Engineer: The target is a GNAT family acetyltransferase from Eubacteriales.

Target sequence: MIERTDIFNINFYKKERFHGSYKGMHYRIEKYEPEEGDTVLRVTVWPGPYNFDTTPDEQKNCASYPFTEDGLTQVCDHLNEFYAAHFCN

Starting minibinder: SNAGRLLSYKEAKKIVFAAFAKQIKQFKDPKILNILMHELMVAFDKIAKKYVNQEPVTIKYKNISKIIAEFEKAVKKIAAEVKKEYQ

The predicted pose of the binder on its target:
């Protein structure tokens, strides 16, 4: 499974995005600043093998969580749940 | 001494990837290069994580040679796998 300690603390995401891969599931975690509303964490998941920009949008699945340490815990839980639902045999 | 010098995450990444520019340049097909660079980016974030100070987010310059040494193993493994699978 993906561990919470596999991803960075919230301070990292103020300026950087994280790229991960778990058993064929690719993902990106980043800050997202919508036009209206609070800044959030956006996690995007796709099957690979190409990077985010080259992967067609219909293959990408997005979710958003609070821009907090608790939000990163929710991101980690989401990644594991998504893996179990869509990538695990 | 330069042991105290601090780099941003972006600066550290740029330095480490530049050290392997020759190995990366051997891949001429843009699609294959895309796959390689994505896998290397994933590997870099995994390796660099143990060297990141997060308040503020920095990497000590003195740790760059350690990151390069670990990343070299990843570059060799990933490059070989990409060649086998896609060339």
């Amino acid at each position: 499974m993906i561990e919470r300690t596999d991803i960075f603390n919230i301070n990292f995401y103020k300026k950087e995005r994280f790229h991960g891969s778990y058993k064929g599931m690719h993902y990106r975690i980043e800050k997202y600043e919508p036009e209206e509303g609070d800044t959030v964490l956006r996690v995007t998941v796709w099957p690979g093998p190409y990077n985010f920009d080259t992967t067609p949008d219909e293959q990408k699945n997005c979710a958003s969580y609070p821009f907090t340490e608790d939000g990163l815990t929710q991101v980690c839980d989401h990644l594991n749940e998504f893996y179990a639902a869509h990538f695990c045999n | 001494s330069n042991a105290g010098r601090l780099l941003s995450y972006k600066e550290a990444k740029k330095i480490v990837f530049a050290a392997f520019a020759k190995q990366i340049k051997q891949f001429k097909d843009p699609k294959i290069l895309n796959i390689l660079m994505h896998e290397l980016m994933v590997a870099f974030d995994k390796i660099a994580k143990k060297y990141v100070n997060q308040e503020p987010v920095t990497i000590k310059y003195k740790n760059i040679s350690k990151i390069i040494a670990e990343f070299e193993k990843a570059v060799k493994k990933i490059a070989a796998e990409v060649k086998k699978e896609y060339q």

Analyst: Every structure and binding effect discussed here is computed, not measured.

Engineer: What does Tyr9→Leu/Glu39→Asp do to the binder?

Analyst: Predicted binding is far weaker. In the starting design, our parent, Tyr9 on helix 1 rests against target Phe8, Phe12 and Glu16, while Glu39 on helix 2 only grazes target His26. Leucine may be a poor substitute for a ring beside those phenylalanines, but the variant has no reliable bound structure to check.

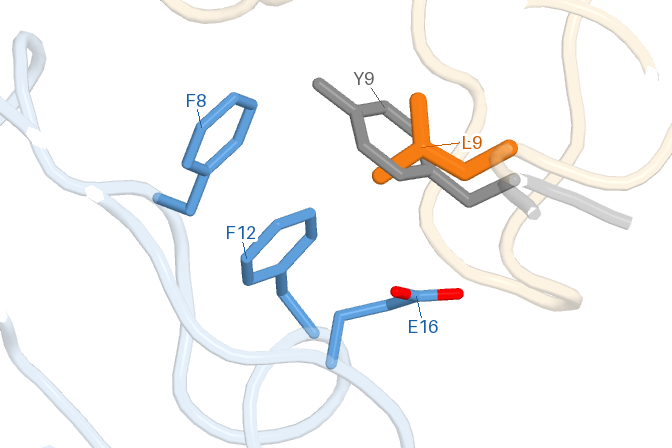
Binder Tyr9→Leu, with the old side chain gray, the new one orange, and target Phe8, Phe12 and Glu16 blue. Throughout, dashed lines are the polar contacts of just the one model drawn; the description keeps to bonds found in a majority of the models.

Engineer: How about Ile35→Met/Gln54→Tyr?

Analyst: It scores below the parent. On helix 2, methionine meets target Pro49 and Tyr50 as isoleucine does. In the binder's loop, Tyr54 still touches target Phe8 and Asn9 but loses the hydrogen bonds to Asn9 and Asn11. Binder Asn34 also loses its bonds to target Asn51, and binder His38 switches partners, so weaker polar anchoring may be the cost.

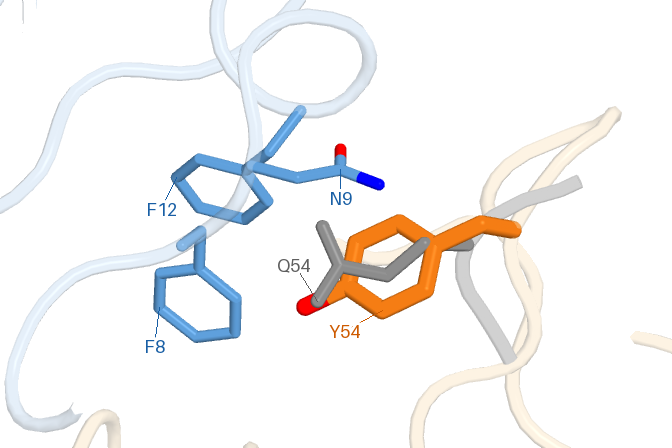
Binder Gln54→Tyr beside target Phe8, Asn9 and Phe12.

Engineer: And Val42→Thr/Glu55→Tyr?

Analyst: That design is much less likely to bind, by the model. The parent's Val42, on helix 2, lies across the target strand at His19, Gly20 and Ser21, while its loop residue Glu55 brushes target Asn11. Threonine could bury an unpaired hydroxyl against that strand, though no dependable complex emerges to show it.

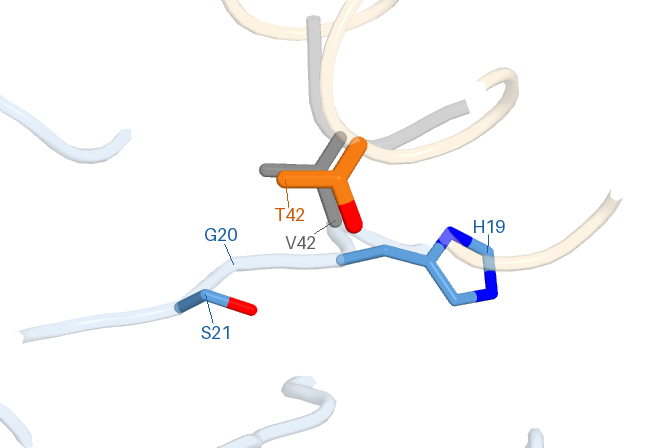
Binder Val42→Thr with target His19, Gly20 and Ser21.

Engineer: What happens with Tyr9→Trp/Lys49→Trp?

Analyst: Predicted affinity decreases sharply. Binder Lys49, on helix 2, hydrogen-bonds to the backbone of target Thr5 and runs along Asp6, Ile7 and Phe8. Tryptophan removes that charge and adds bulk at both positions. Crowding is plausible, but the variant's placement is too uncertain to tell.

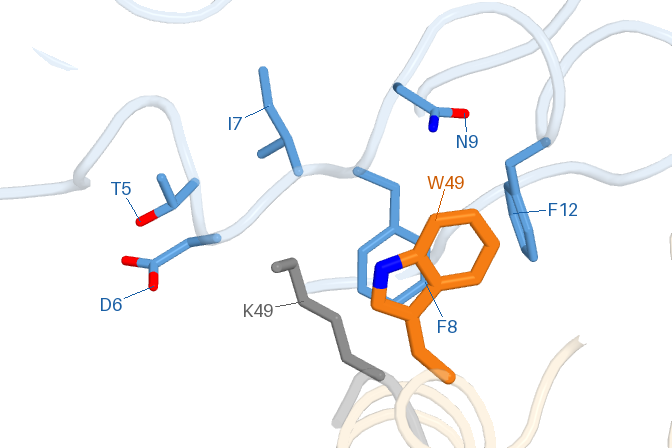
Binder Lys49→Trp with target Thr5 through Asn9 and Phe12.

Engineer: Where does Tyr9→Gln/Glu55→Asp land?

Analyst: It scores far below the parent, without a trustworthy binding position. Glutamine removes the ring that meets target Phe8 and Phe12, while aspartate shortens a peripheral side chain. The ring seems the likelier loss, though neither swap is isolated.

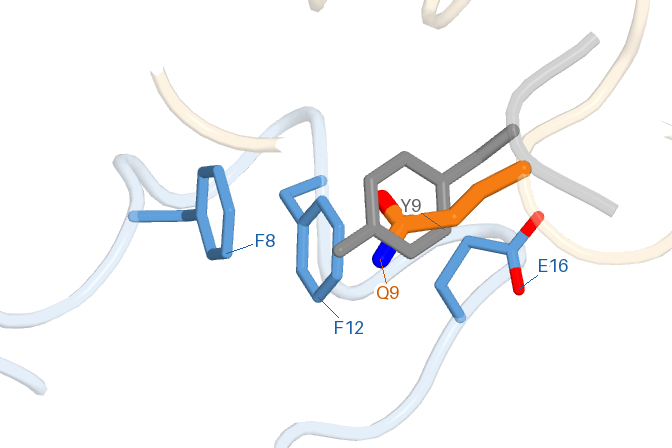
Binder Tyr9→Gln near target Phe8, Phe12 and Glu16.

Engineer: What about Tyr9→His/Lys10→Gln?

Analyst: The pair is expected to hurt badly. The parent's Lys10, on helix 1, forms a salt bridge with target Glu16 and a hydrogen bond to the backbone of target Lys15. Neutral glutamine cannot make that bridge, and histidine offers a smaller, more polar ring than tyrosine. Either could matter, and the new contacts cannot be predicted with confidence.

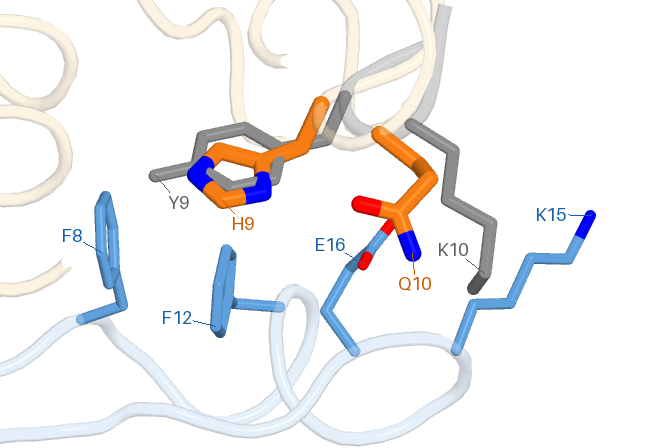
Binder Tyr9→His/Lys10→Gln with target Phe8, Phe12, Lys15 and Glu16.

Engineer: How does His38→Asn/Lys46→Phe fare?

Analyst: Predicted binding is stronger, so this becomes the parent. Both swaps sit on helix 2. Asn38 keeps histidine's hydrogen bond to target His26, gives up contact with Trp46, and adds bonds to the target backbone at Pro49 and Tyr50. Lys46 has no consistent partner, whereas Phe46 settles against target Asp6 and Phe18. The gain could come from the amide's bonds, the ring's packing or both.

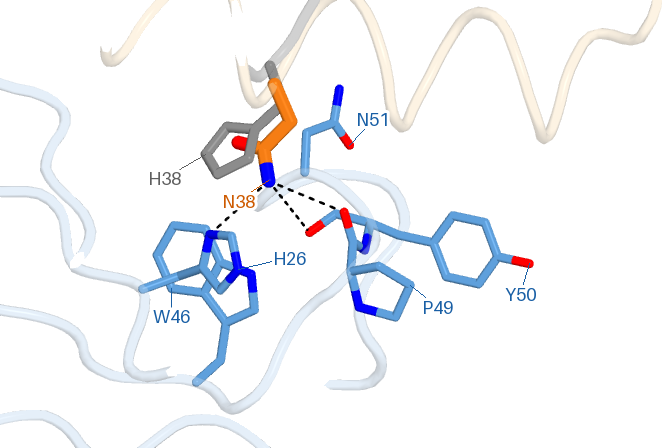
Binder His38→Asn among target His26, Trp46, Pro49, Tyr50 and Asn51.

Engineer: On that parent, what does Gln23→Glu/Val52→Ile do?

Analyst: Predicted affinity decreases. Binder position 23, on helix 1, makes no lasting target contact either way. In the loop, Ile52 reaches target Phe12 as well as valine's partner, Phe8. Some contacts disappear elsewhere, including binder Tyr9 against target Phe8, but they do not clearly explain the decline.

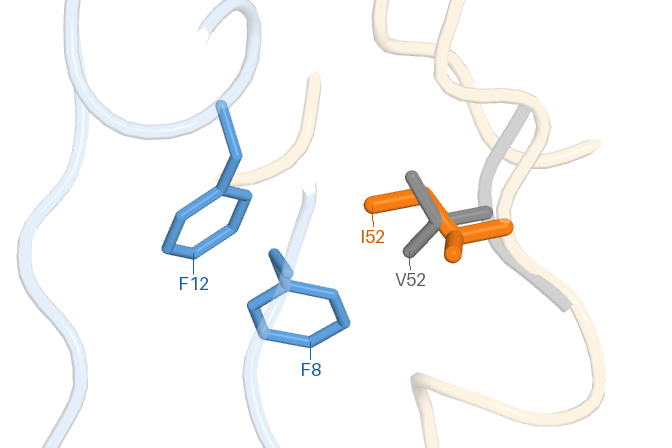
Binder Val52→Ile beside target Phe8 and Phe12.

Engineer: And Ser8→Thr/Glu55→Asp?

Analyst: It scores about level with the parent, which stays. Both are binder loop positions: residue 8 has no steady partner, and residue 55 skims target Asn11 before and after. That tolerance suggests Tyr9→Gln was the trouble in the earlier round with Asp55, although the parent differs.

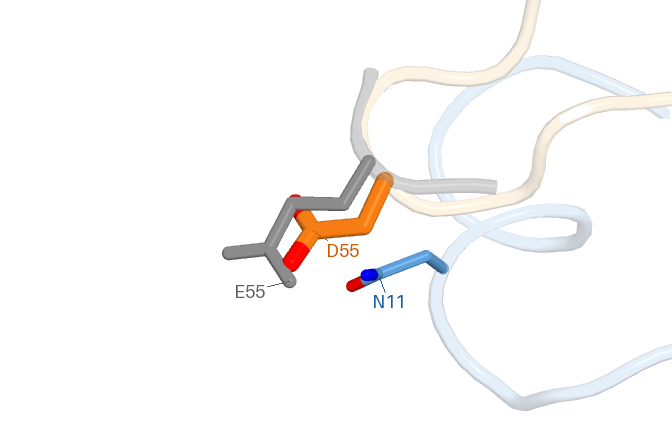
Binder Glu55→Asp near target Asn11.

Engineer: What comes of Asp45→Gly/Val52→Ile?

Analyst: This pair is expected to help, and both swaps carry forward. On helix 2, Asp45 leans on target Phe18 and hydrogen-bonds to His19, while glycine hardly reaches the target. Ile52 again adds target Phe12, and binder Phe46 picks up target Gly20. Shedding a carboxylate that is costly to bury may outweigh the lost bonds. Ile52 also appears in a losing pair, so its own effect is unclear.

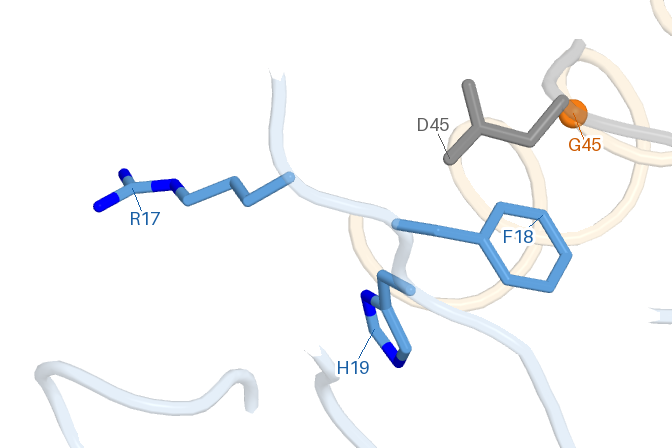
Binder Asp45→Gly with target Arg17, Phe18 and His19.

Engineer: What is the prediction for Glu39→Thr/Phe46→Met?

Analyst: Predicted binding is much weaker. In this parent, Glu39 hydrogen-bonds to target His26, and Phe46 covers target Asp6, Phe18 and Gly20. Neither replacement holds a steady contact, perhaps because threonine is too short and methionine lacks a flat face. Binder Lys10 also loses its salt bridge to target Glu16.

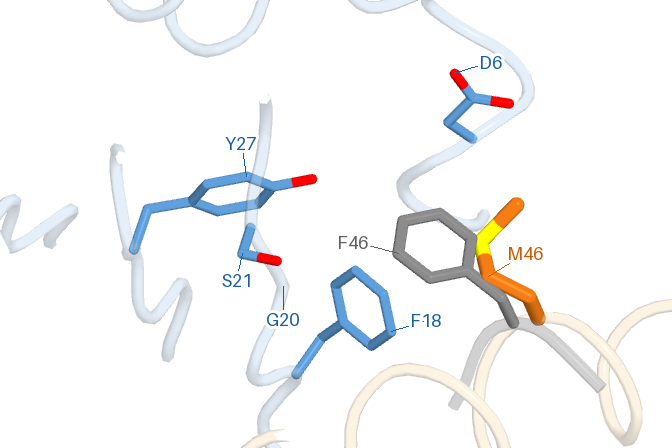
Binder Phe46→Met with target Asp6, Phe18, Gly20, Ser21 and Tyr27.

Engineer: How about Met41→Gln/Gly45→Asn?

Analyst: Predicted affinity increases, making this the parent. On helix 2, Gln41 sits against target His19, which methionine only grazes. Asn45 restores contact with target Phe18 and the bond to the His19 backbone, plausibly offering aspartate's fit without its charge. Binder Lys49 also gains a hydrogen bond to target Thr5 and a salt bridge with Asp6. Neither swap can take sole credit.

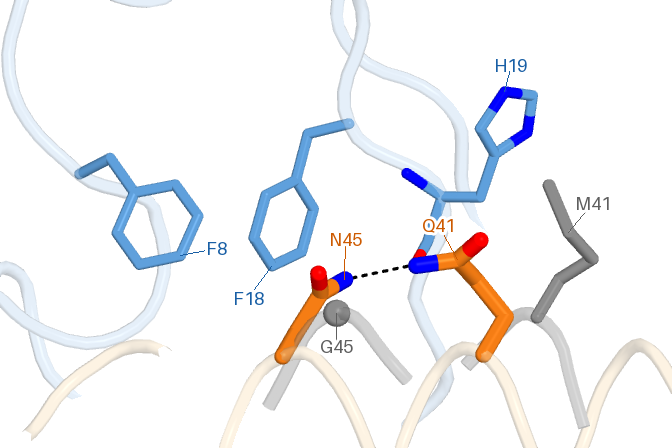
Binder Met41→Gln/Gly45→Asn with target Phe8, Phe18 and His19.

Engineer: What does Lys49→Phe/Ile52→Leu give?

Analyst: A design far less likely to bind, by the model. Phe49 still touches target Thr5 and Phe8 but cannot supply lysine's hydrogen bond or its bridge to Asp6. Leu52 contacts target Phe8 and Phe12, where this parent's isoleucine meets only Phe8. Binder Gln54 also loses its bond to target Asn9. The added hydrophobic surface apparently cannot repay those polar losses.

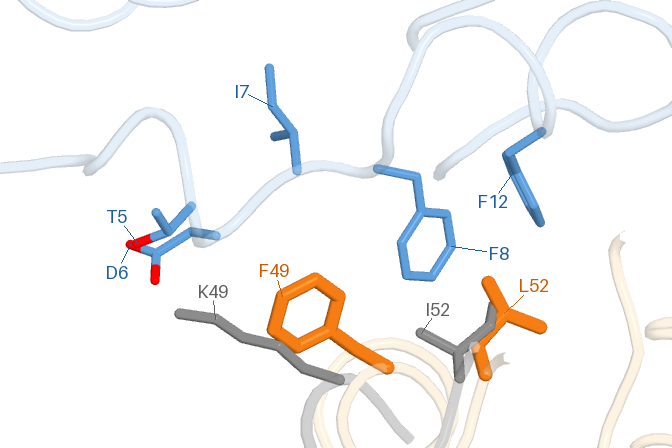
Binder Lys49→Phe/Ile52→Leu with target Thr5 through Phe8 and Phe12.

Engineer: And Asn34→Leu/Val57→Thr?

Analyst: It scores far below the parent. Asn34, on helix 2, hydrogen-bonds to target Asn51 and Thr54, whereas leucine has no polar group and retains only contact with target Tyr50. In the loop, Thr57 keeps target Phe12 but trades Asn11 for Glu16, and binder Tyr9 and Lys10 lose their packing. Damage at either site could account for the drop.

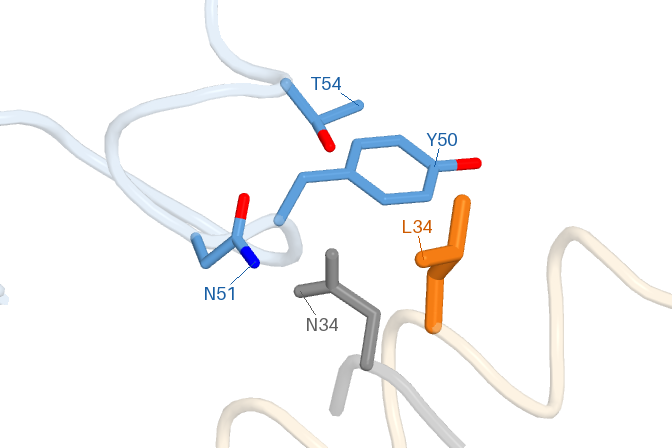
Binder Asn34→Leu beside target Tyr50, Asn51 and Thr54.

Engineer: What happens with Val42→Tyr/Phe46→His?

Analyst: Predicted affinity is essentially unchanged, and the parent stays. Tyr42 keeps valine's contacts with target Gly20 and Ser21, adds His19 and hydrogen-bonds to His26. His46 has no steady partner, but Phe46 only brushes target Asp6 in this parent. Binder Gln41 loses its packing against target His19, so gains and losses may cancel.

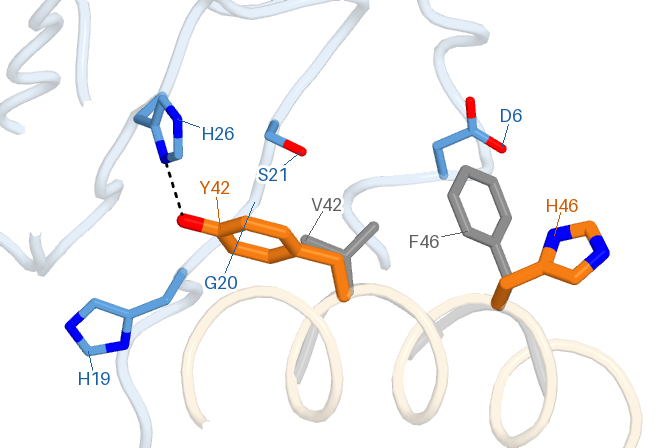
Binder Val42→Tyr/Phe46→His with target Asp6, His19, Gly20, Ser21 and His26.

Engineer: How does Lys10→Glu/Lys49→Arg compare?

Analyst: It is expected to hurt greatly. Glu10 puts a negative charge beside target Glu16, where lysine makes a salt bridge. Arg49 preserves the bridge to target Asp6 and bonds to the Thr5 backbone. Repulsion at binder position 10 is thus the likelier cause, though this round cannot show that arginine is harmless.

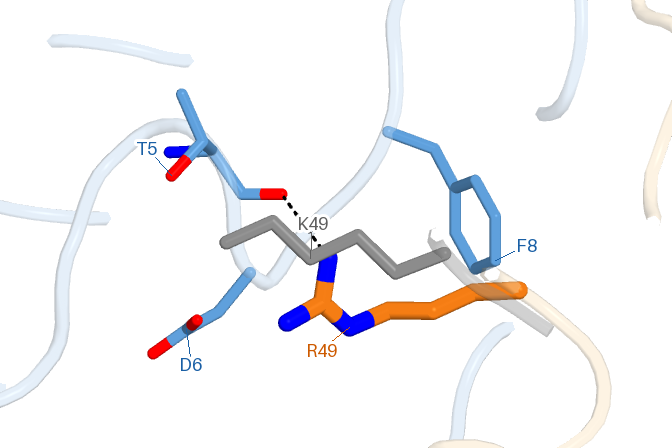
Binder Lys49→Arg near target Thr5, Asp6 and Phe8.

Engineer: What about Lys49→Met/Gln54→Ser?

Analyst: Predicted binding is far weaker. Met49 lies along target Asp6 and Phe8 but lacks lysine's charged tip, losing the salt bridge and the Thr5 bond. Ser54 still hydrogen-bonds to target Asn9 and Asn11, yet gives up glutamine's packing against Phe8 and Asn9. Lost charge and shorter reach may both contribute.

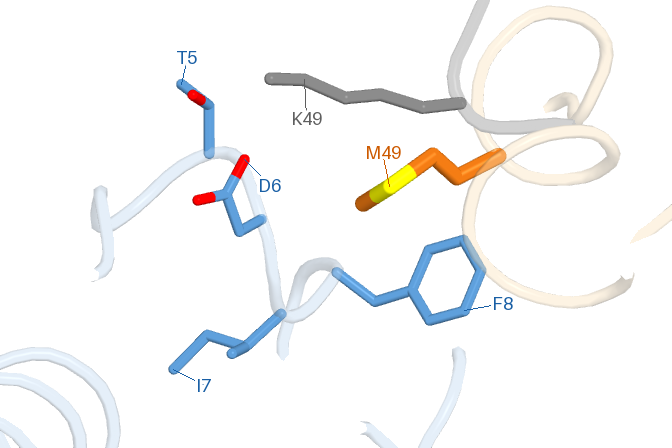
Binder Lys49→Met with target Thr5, Asp6, Ile7 and Phe8.

Engineer: Which design is best overall?

Analyst: The one carrying His38→Asn/Met41→Gln/Asp45→Asn/Lys46→Phe/Val52→Ile. It scores far above the start, and its interface is predicted with confidence.

Final sequence: SNAGRLLSYKEAKKIVFAAFAKQIKQFKDPKILNILMNELQVAFNFIAKKYINQEPVTIKYKNISKIIAEFEKAVKKIAAEVKKEYQ

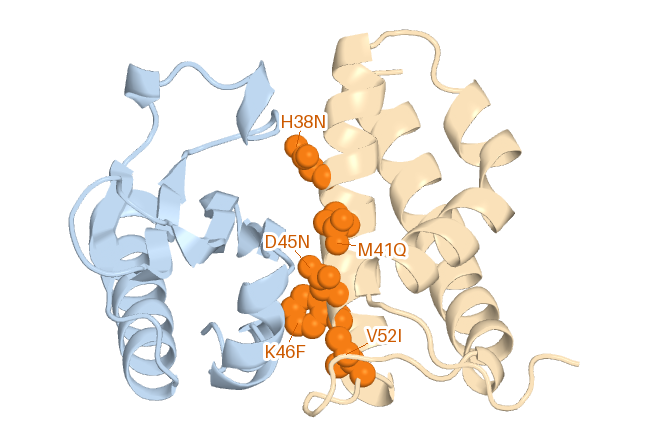
The whole final complex, with the target pale blue, the binder pale orange and side chains that differ from the start as orange spheres.

Engineer: So what does this target want from a binder?

Analyst: The predictions favor positive charges facing its acidic residues: binder Lys10 at target Glu16, and binder Lys49 at target Asp6. Along helix 2 they favor neutral amides, with Asn34 bonding to target Asn51 and Thr54, Asn38 and Asn45 bonding to the target backbone at Pro49 and His19 respectively, and Gln41 resting on that histidine.

They also favor covering target Phe8 and Phe12 with an aromatic Tyr9 and the branched, hydrophobic Ile52 and Val57, while binder Gln54 supplies both reach and hydrogen bonds. Binder Ile35 provides nonpolar contact with target Pro49 and Tyr50, and binder Val42 with Gly20 and Ser21. There is some latitude at binder positions 8 and 55, and for Tyr42 paired with His46.

The predictions disfavor replacing binder Tyr9, removing either lysine's charge, placing an acid beside target Glu16, or trading away the amides at binder positions 34 and 54. Because every round pairs its swaps, these preferences for single positions remain inferences.